Minibinder design against a Caballeronia choica acetyltransferase

The target is a GCN5-related N-acetyltransferase from Caballeronia choica.

Target sequence: MEIKQDSRLVDVRIIRLLEEHVAEMKSITPPESKHALDLDGLRVPEISFWAVWDADNVAGCGAIRELDQNHVELKSMRTASAYQGRGVASRLLRHIVARCREKGYQRISLETGAMDFFIPARRLYAKFGFTECSPFADYRADPNSVFMTMTLS

Starting binder sequence: DDDATVVEVQFSARRGILDIFVNGRLVHRVRIRGRQLFLLAFEGNTLYFLLERDPDTFFLVRLRREGPNRIAARVIRLTREQFRELARSQ

The two are predicted to dock like this:
């Protein structure tokens, strides 16, 4: 998964049409399993988002939202389809962790999936030093979720 | 690897500022109030965000790489109908 984000990105063709045409969008047939944008809202006062361009292509992205002055939540980790399996997520996470240390944060936490599909994500986080923890912030225990945390030195 | 460009978008709701950094250097500062920042999509050289200022006011933020240290940023206010269509088009 992209990691907990469940987010389904909006079709970029729709976005481009908005940019190129006045205020009216063409009618777009909804897909329908879930009607809302699967946006993972970054609703805190301080939000940082990172993306990696490989030459002229976005290869991946990830974000943090500040939970408090010392603690952030890692969110929105995604890898572009053409870049799957090429170490993009690992490089990006390394960069994000380094930036969190520079900013003085003491802890990063995340929520990810518990099912086997998410083993690669959980393995990546464990490799970086994340360990399982209880739910944080406004999360509740959920059999489909694993919560992980890492203290920054 | 050697050609990788890292873009950081930092939004401070408290300060009303959206900052864009390329490889650690500030390249854009946009003074804009908002409450939420959403990733909409990325493809090719372009990232798209939605910035909600309040429940009735939304901006499309487009970041496009135009050179090794250049990101072009565009901020477009969306109508309510345009936002609803984006919200539905998942």
């Amino acid at each position: 998964m992209e990691i907990k984000q469940d987010s389904r990105l909006v079709d970029v063709r729709i976005i481009r049409l908005l940019e190129e045409h006045v205020a009216e969008m063409k009618s777009i047939t909804p897909p329908e399993s879930k009607h809302a944008l699967d946006l993972d809202g970054l609703r805190v006062p301080e939000i940082s988002f990172w993306a990696v361009w490989d030459a002229d292509n976005v290869a991946g992205c990830g974000a943090i939202r500040e939970l408090d002055q010392n603690h952030v939540e890692l969110k929105s980790m995604r890898t572009a389809s053409a870049y799957q399996g090429r170490g993009v997520a690992s490089r990006l996470l390394r960069h994000i962790v380094a930036r969190c240390r520079e900013k003085g944060y003491q802890r990063i936490s995340l929520e990810t999936g518990a099912m086997d599909f998410f083993i690669p994500a959980r393995r990546l986080y464990a490799k970086f030093g994340f360990t399982e923890c209880s739910p944080f912030a406004d999360y509740r225990a959920d059999p489909n979720s694993v919560f992980m945390t890492m203290t920054l030195s | 690897d050697d050609d990788a460009t890292v873009v950081e978008v930092q939004f401070s709701a408290r300060r009303g500022i959206l900052d864009i950094f390329v490889n650690g250097r500030l390249v854009h500062r946009v003074r804009i109030r908002g409450r939420q920042l959403f990733l909409l999509a990325f493809e090719g050289n372009t990232l798209y965000f939605l910035l909600e200022r309040d429940p009735d006011t939304f901006f499309l933020v487009r970041l496009r790489r135009e050179g090794p240290n250049r990101i072009a940023a565009r901020v477009i206010r969306l109508t309510r109908e345009q936002f609803r269509e984006l919200a539905r088009s998942q």

All structures and outcomes here are computed predictions, with no binding measurements behind them.

The first round, R14A/R62Q/R65E, is predicted to diminish binding sharply, so the starting design remains the parent. Binder position 14 is peripheral, but Gln62 gives up a salt bridge to target Glu19. Binder Glu65 puts a negative charge against target Asp56, which the arginine paired with, and loses a hydrogen bond to the target backbone at Ala55. Poorer charge matching is a likely cause.

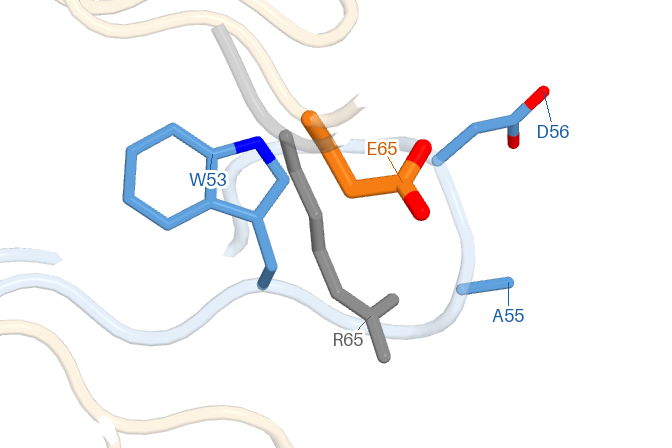
R65E beside target Trp53, Ala55 and Asp56, with the old binder laid onto the new pose (old side chain gray, new orange, target blue). The close-ups each come from a single predicted structure, whose polar contacts are dashed; the text counts only contacts that most of the models share.

A4D/F42I/F49Y also greatly diminishes predicted binding. The binder's Phe42 reaches target Leu9, Val58, Cys61, Arg78 and Ala80, whereas isoleucine keeps only Val58, probably underfilling the site. Binder Asp4 pairs with target Arg91 but nears the like charge of Asp54, and binder Tyr49 still meets target Phe49.

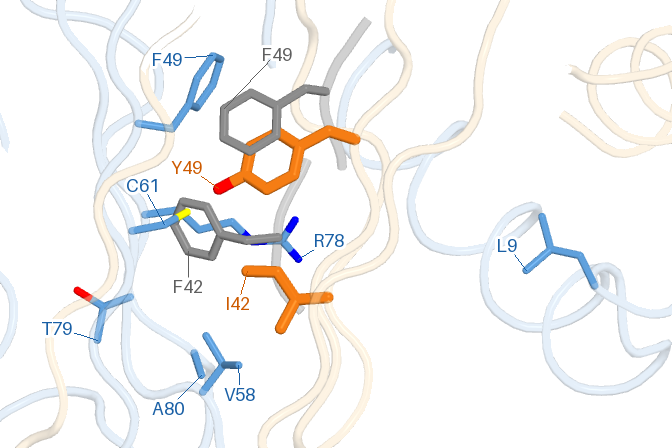
F42I/F49Y with target residues including Phe49, Val58, Cys61 and Arg78.

With T5Y/V9N/S89F, binding is predicted to diminish severely. No reliable pose emerges, so contacts cannot explain the result. In the parent, binder Thr5 and Val9 pair through the backbone with target Trp53 and Phe49, and asparagine, a poor strand former, may unsettle that pairing.

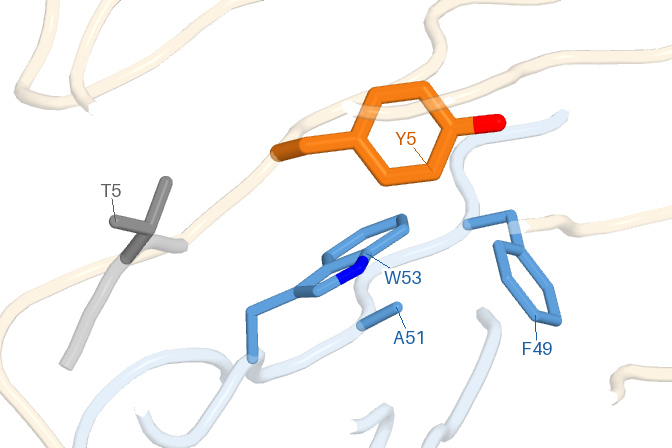
T5Y laid onto the parent's pose, near target Phe49, Ala51 and Trp53.

V6L/L37F is predicted to boost binding and becomes the parent. On the binder's first strand, Leu6 keeps the contact with target His95 and extends to Trp50. On its fourth strand, Phe37 takes over the leucine's contact with target Ile47. Both larger side chains plausibly bury more nonpolar surface, though their contributions cannot be separated. In the shifted pose, binder Arg14 adds a backbone hydrogen bond to target Glu46.

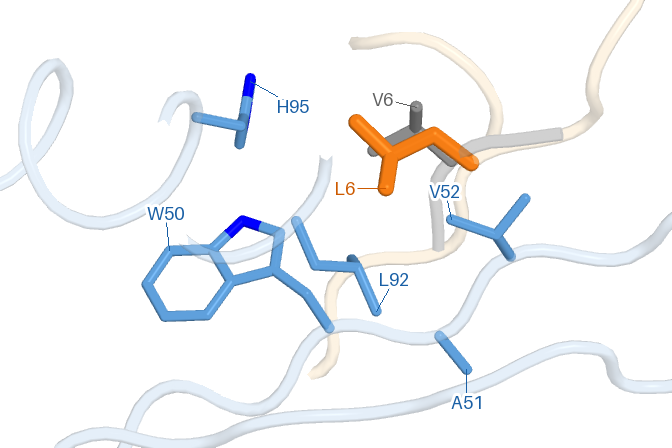
V6L among target Trp50, Ala51, Val52, Leu92 and His95.

R77K/Q90S leaves predicted binding about the same and is not kept. Neither original residue holds a lasting contact. Binder Lys77 only grazes target Gln5 and Asp6, and the binder's terminal Ser90 is just as marginal.

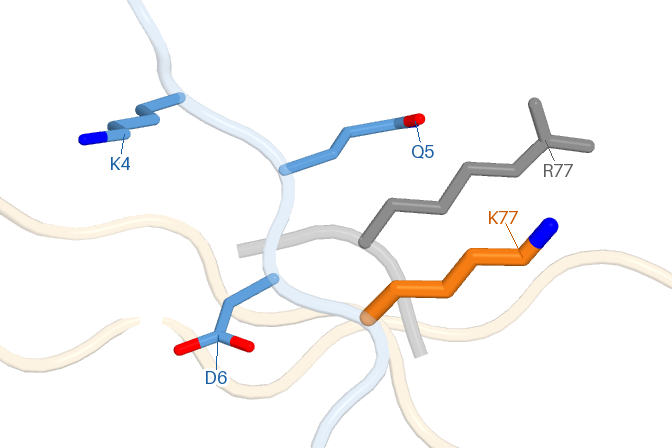
R77K near target Lys4, Gln5 and Asp6.

A4W/L6I is likewise predicted to be neutral, and the parent stands. Binder Ile6 meets target Trp50 and His95 as leucine does. Trp4, in a binder loop, spreads over target Val52, Asp54, Gly87, Val88 and Arg91, but binder Arg65 loses its salt bridge to target Asp56. Gains and losses may cancel.

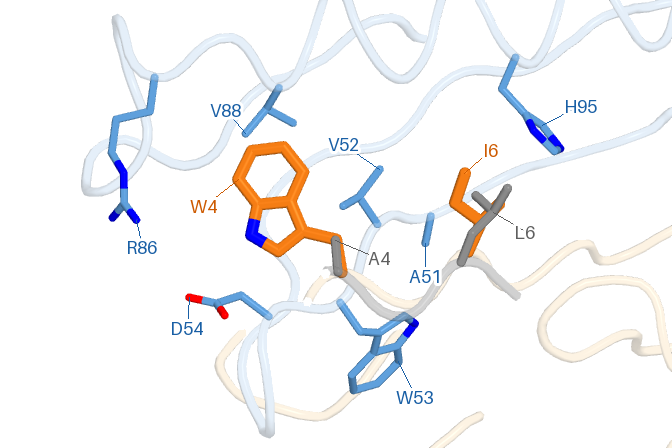
A4W/L6I with target residues including Val52, Asp54, Val88 and His95.

Q10N/L39F/N45D is predicted to boost binding, and all three mutations carry forward. Binder Asn10 hydrogen bonds to target Ser48, which glutamine only brushed. Binder Phe39 retains the contact with target Phe49 and adds Cys61, Ser76 and Arg78, suggesting that the ring fills space leucine left open. Binder Asp45 keeps a backbone hydrogen bond to target Trp53 but loses contact with Asp56, so it may simply be a passenger.

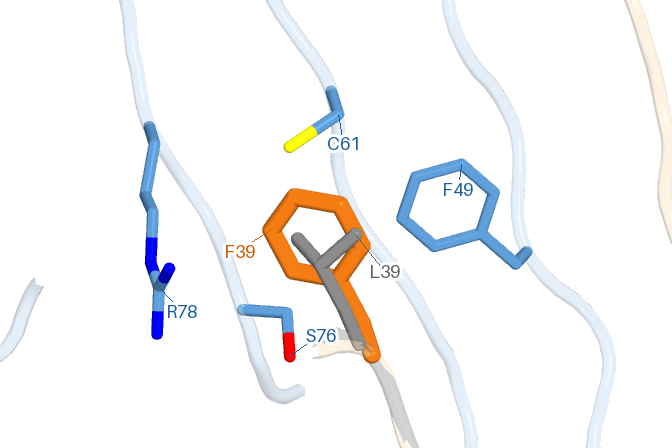
L39F by target Phe49, Cys61, Ser76 and Arg78, with the old binder laid onto the new pose.

T5S/N23D diminishes predicted binding and is dropped. Binder Ser5 preserves the backbone pairing with target Trp53, and binder position 23 has no stable contact either way, so the mutated sites offer little explanation. Elsewhere, binder Ala13 lets go of target Pro45, and binder Asp45 loses its bond to target Trp53.

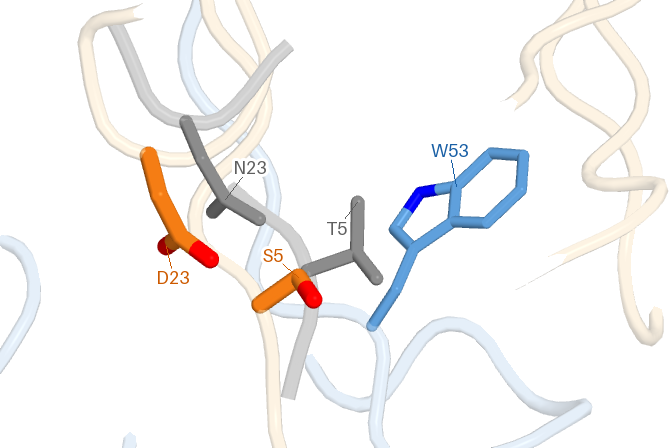
T5S/N23D with target Trp53.

T5S/T57I/Q82L makes no appreciable difference to predicted binding, and the parent is retained. Binder Ser5 again pairs with target Trp53, binder Ile57 stays out of the interface, and Leu82 on the binder's helix loses touch with target Leu18. Serine at position 5 thus seems tolerable, casting some suspicion on N23D in the previous round, although neither is tested alone.

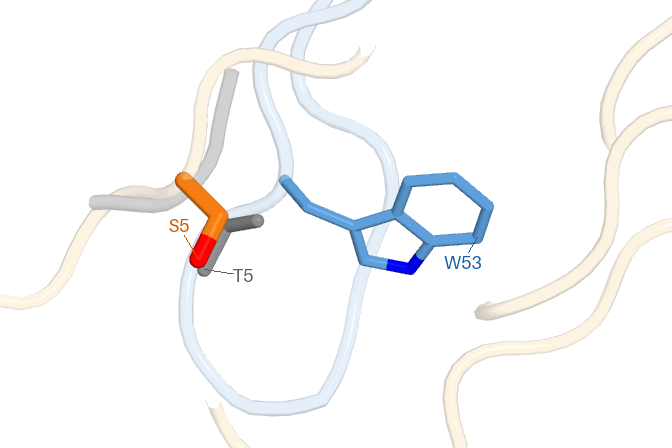
T5S beside target Trp53, with the old binder laid onto the new pose.

F42W/E43Y/R62N is predicted to diminish binding and is set aside. Binder Trp42 covers much of the phenylalanine's site but misses target Arg78, and binder Tyr43 trades target Val12 for His21. Binder Asn62 forfeits the salt bridge to target Glu19, echoing the first round and hinting that a positive charge matters here.

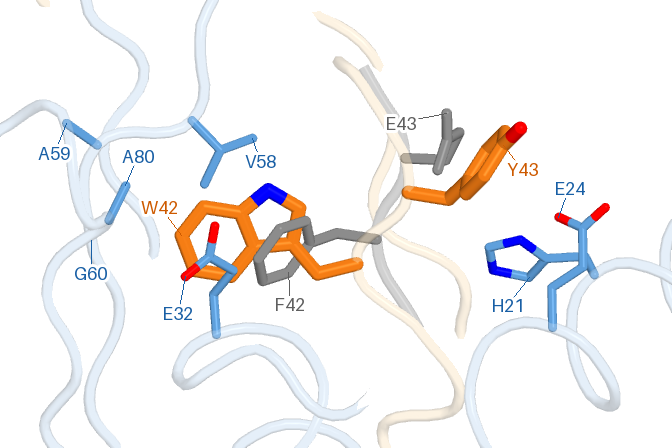
F42W/E43Y near target His21, Val58, Gly60 and Ala80, with the old binder laid onto the new pose.

V7Y/A13W sharply diminishes predicted binding and is not adopted. Binder Tyr7 keeps valine's contacts with target Ala51 and Trp53. Binder Trp13 still lies against target Val44 and Pro45 and gains a hydrogen bond to the former, but alanine's backbone bonds to target Pro45 and Glu46 disappear. The bulky ring may keep this loop from seating closely.

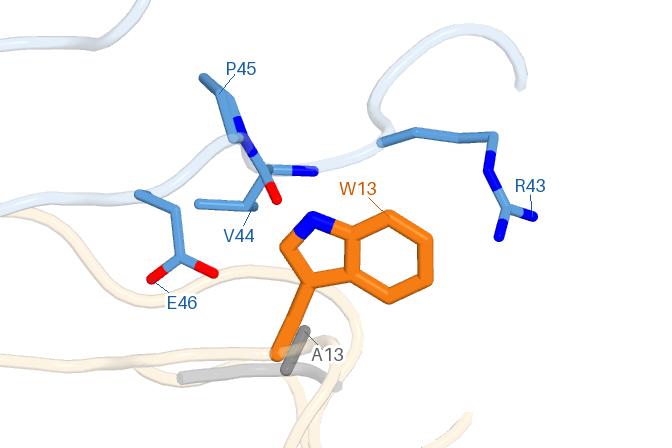
A13W by target Arg43, Val44, Pro45 and Glu46, with the old binder laid onto the new pose.

Under E43K/F49V, binding is predicted to diminish greatly, so the parent holds. Binder Lys43 leaves target Val12 for a salt bridge with Glu24, while binder Val49 offers target Phe49 a smaller surface. The pose moves, and binder Ala13 and Arg14 lose their backbone bonds to target Glu46. The new charge pair apparently cannot make up for the poorer fit.

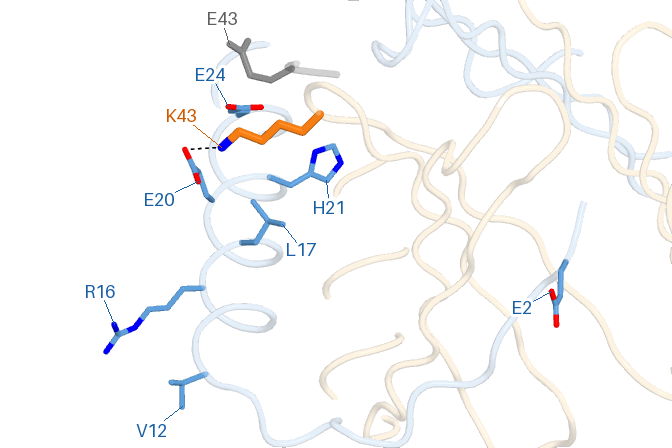
E43K with target residues including Val12, Arg16, His21 and Glu24.

F37L/F39L restores the starting leucines and is predicted to diminish binding, so both phenylalanines stay. Binder Leu37 still meets target Ile47, but binder Leu39 withdraws from target Cys61, Ser76 and Arg78, keeping only Phe49. This supports the rings as a pair, with the contacts pointing more toward position 39.

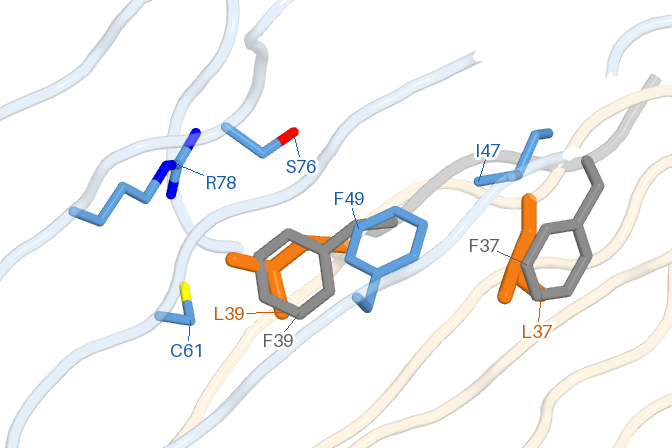
F37L/F39L beside target Ile47, Phe49, Cys61, Ser76 and Arg78.

L6M/F37Y/L60F is predicted to diminish binding steeply and is discarded. Binder Met6 extends its reach to target Val52 and Leu92. However, binder Tyr37 only skims target Ile47, and binder Phe60 loses the leucine's contact with target Glu19. The tyrosine hydroxyl may be poorly suited to that nonpolar spot, though any of the mutations could contribute.

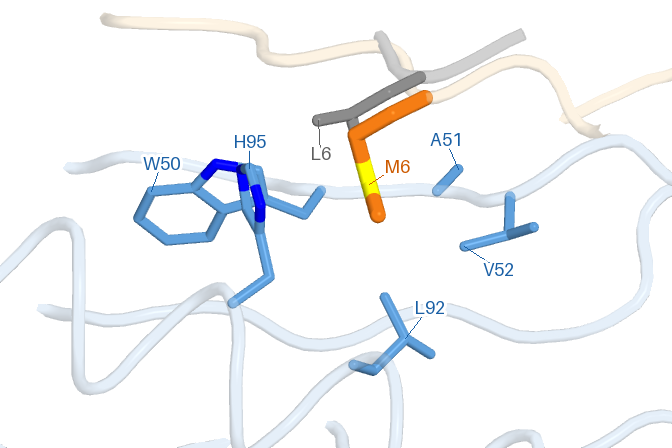
L6M among target Trp50, Ala51, Val52, Leu92 and His95.

V7L/F11N/F42L greatly diminishes predicted binding, leaving the parent in place. Binder Leu7 and Asn11 maintain their backbone pairing, but Asn11 lacks the ring that rested on target Pro45. Binder Leu42 touches only target Val58, just as isoleucine did, which strengthens the inference that this site needs a broad aromatic side chain.

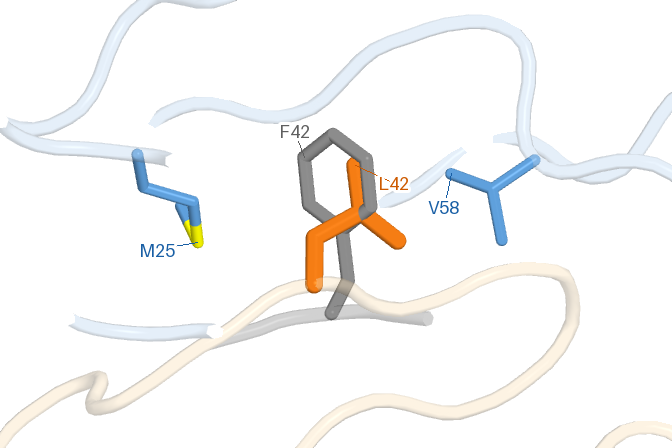
F42L near target Met25 and Val58, with the old binder laid onto the new pose.

N10Q/I71N is predicted to diminish binding and is not kept. Binder Gln10 loses the hydrogen bond to target Ser48, perhaps because its amide extends too far. Polar Asn71, on the binder's seventh strand, gives up most of the isoleucine's contact with target Trp53. Either loss could account for the result.

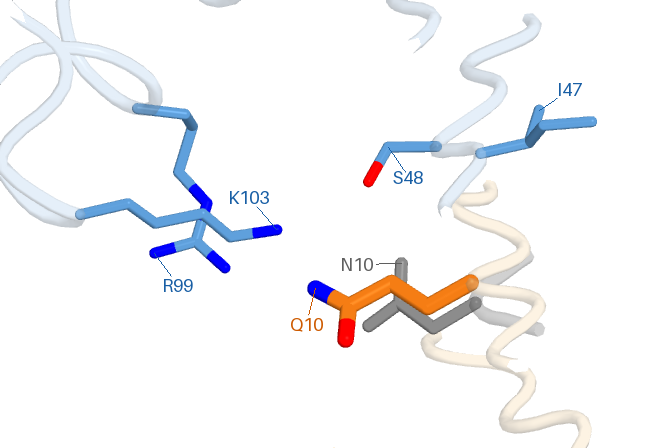
N10Q by target Ile47, Ser48, Arg99 and Lys103, with the old binder laid onto the new pose.

The best design overall carries V6L/Q10N/L37F/L39F/N45D. Together these mutations are predicted to boost binding greatly over the start, and the interface is modelled with confidence.

Final binder sequence: DDDATLVEVNFSARRGILDIFVNGRLVHRVRIRGRQFFFLAFEGDTLYFLLERDPDTFFLVRLRREGPNRIAARVIRLTREQFRELARSQ

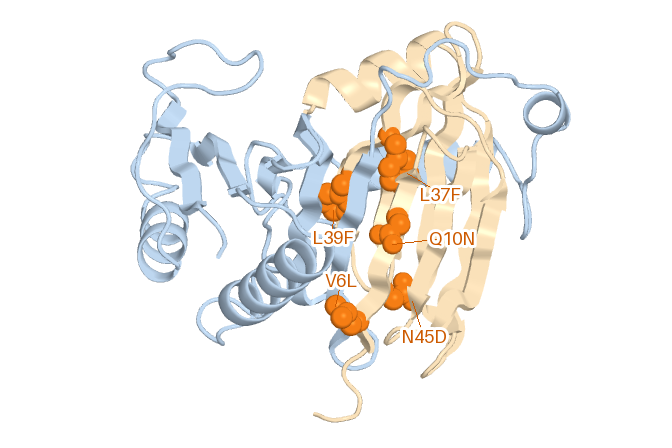
The final complex, with the target pale blue, the binder pale orange and side chains that differ from the start as orange spheres.

The predictions favor a binder that extends the target's sheet, with the backbone at binder positions 5, 7, 9 and 11 pairing with target Trp53, Ala51, Phe49 and Ile47. Along this stretch they favor leucine or isoleucine at 6 against target Trp50 and His95, asparagine at 10 for target Ser48, and phenylalanine at 11 with a small residue at 13 beside target Pro45. Phenylalanines suit binder positions 37, 39, 42 and 49, covering target Ile47, Phe49, Val58 and Cys61. Arginine is preferred at 62 for target Glu19, as are arginine at 65 and isoleucine at 71 against target Trp53.

Since the mutations come in groups, these preferences are inferences. On that basis, the predictions argue against aliphatic residues at binder positions 39 and 42, tyrosine at 37, bulk at 13, asparagine at 9 or 11, and charge reversal at 43 or 65. Extra contacts at the rim bring little predicted benefit when they come at the expense of existing ones.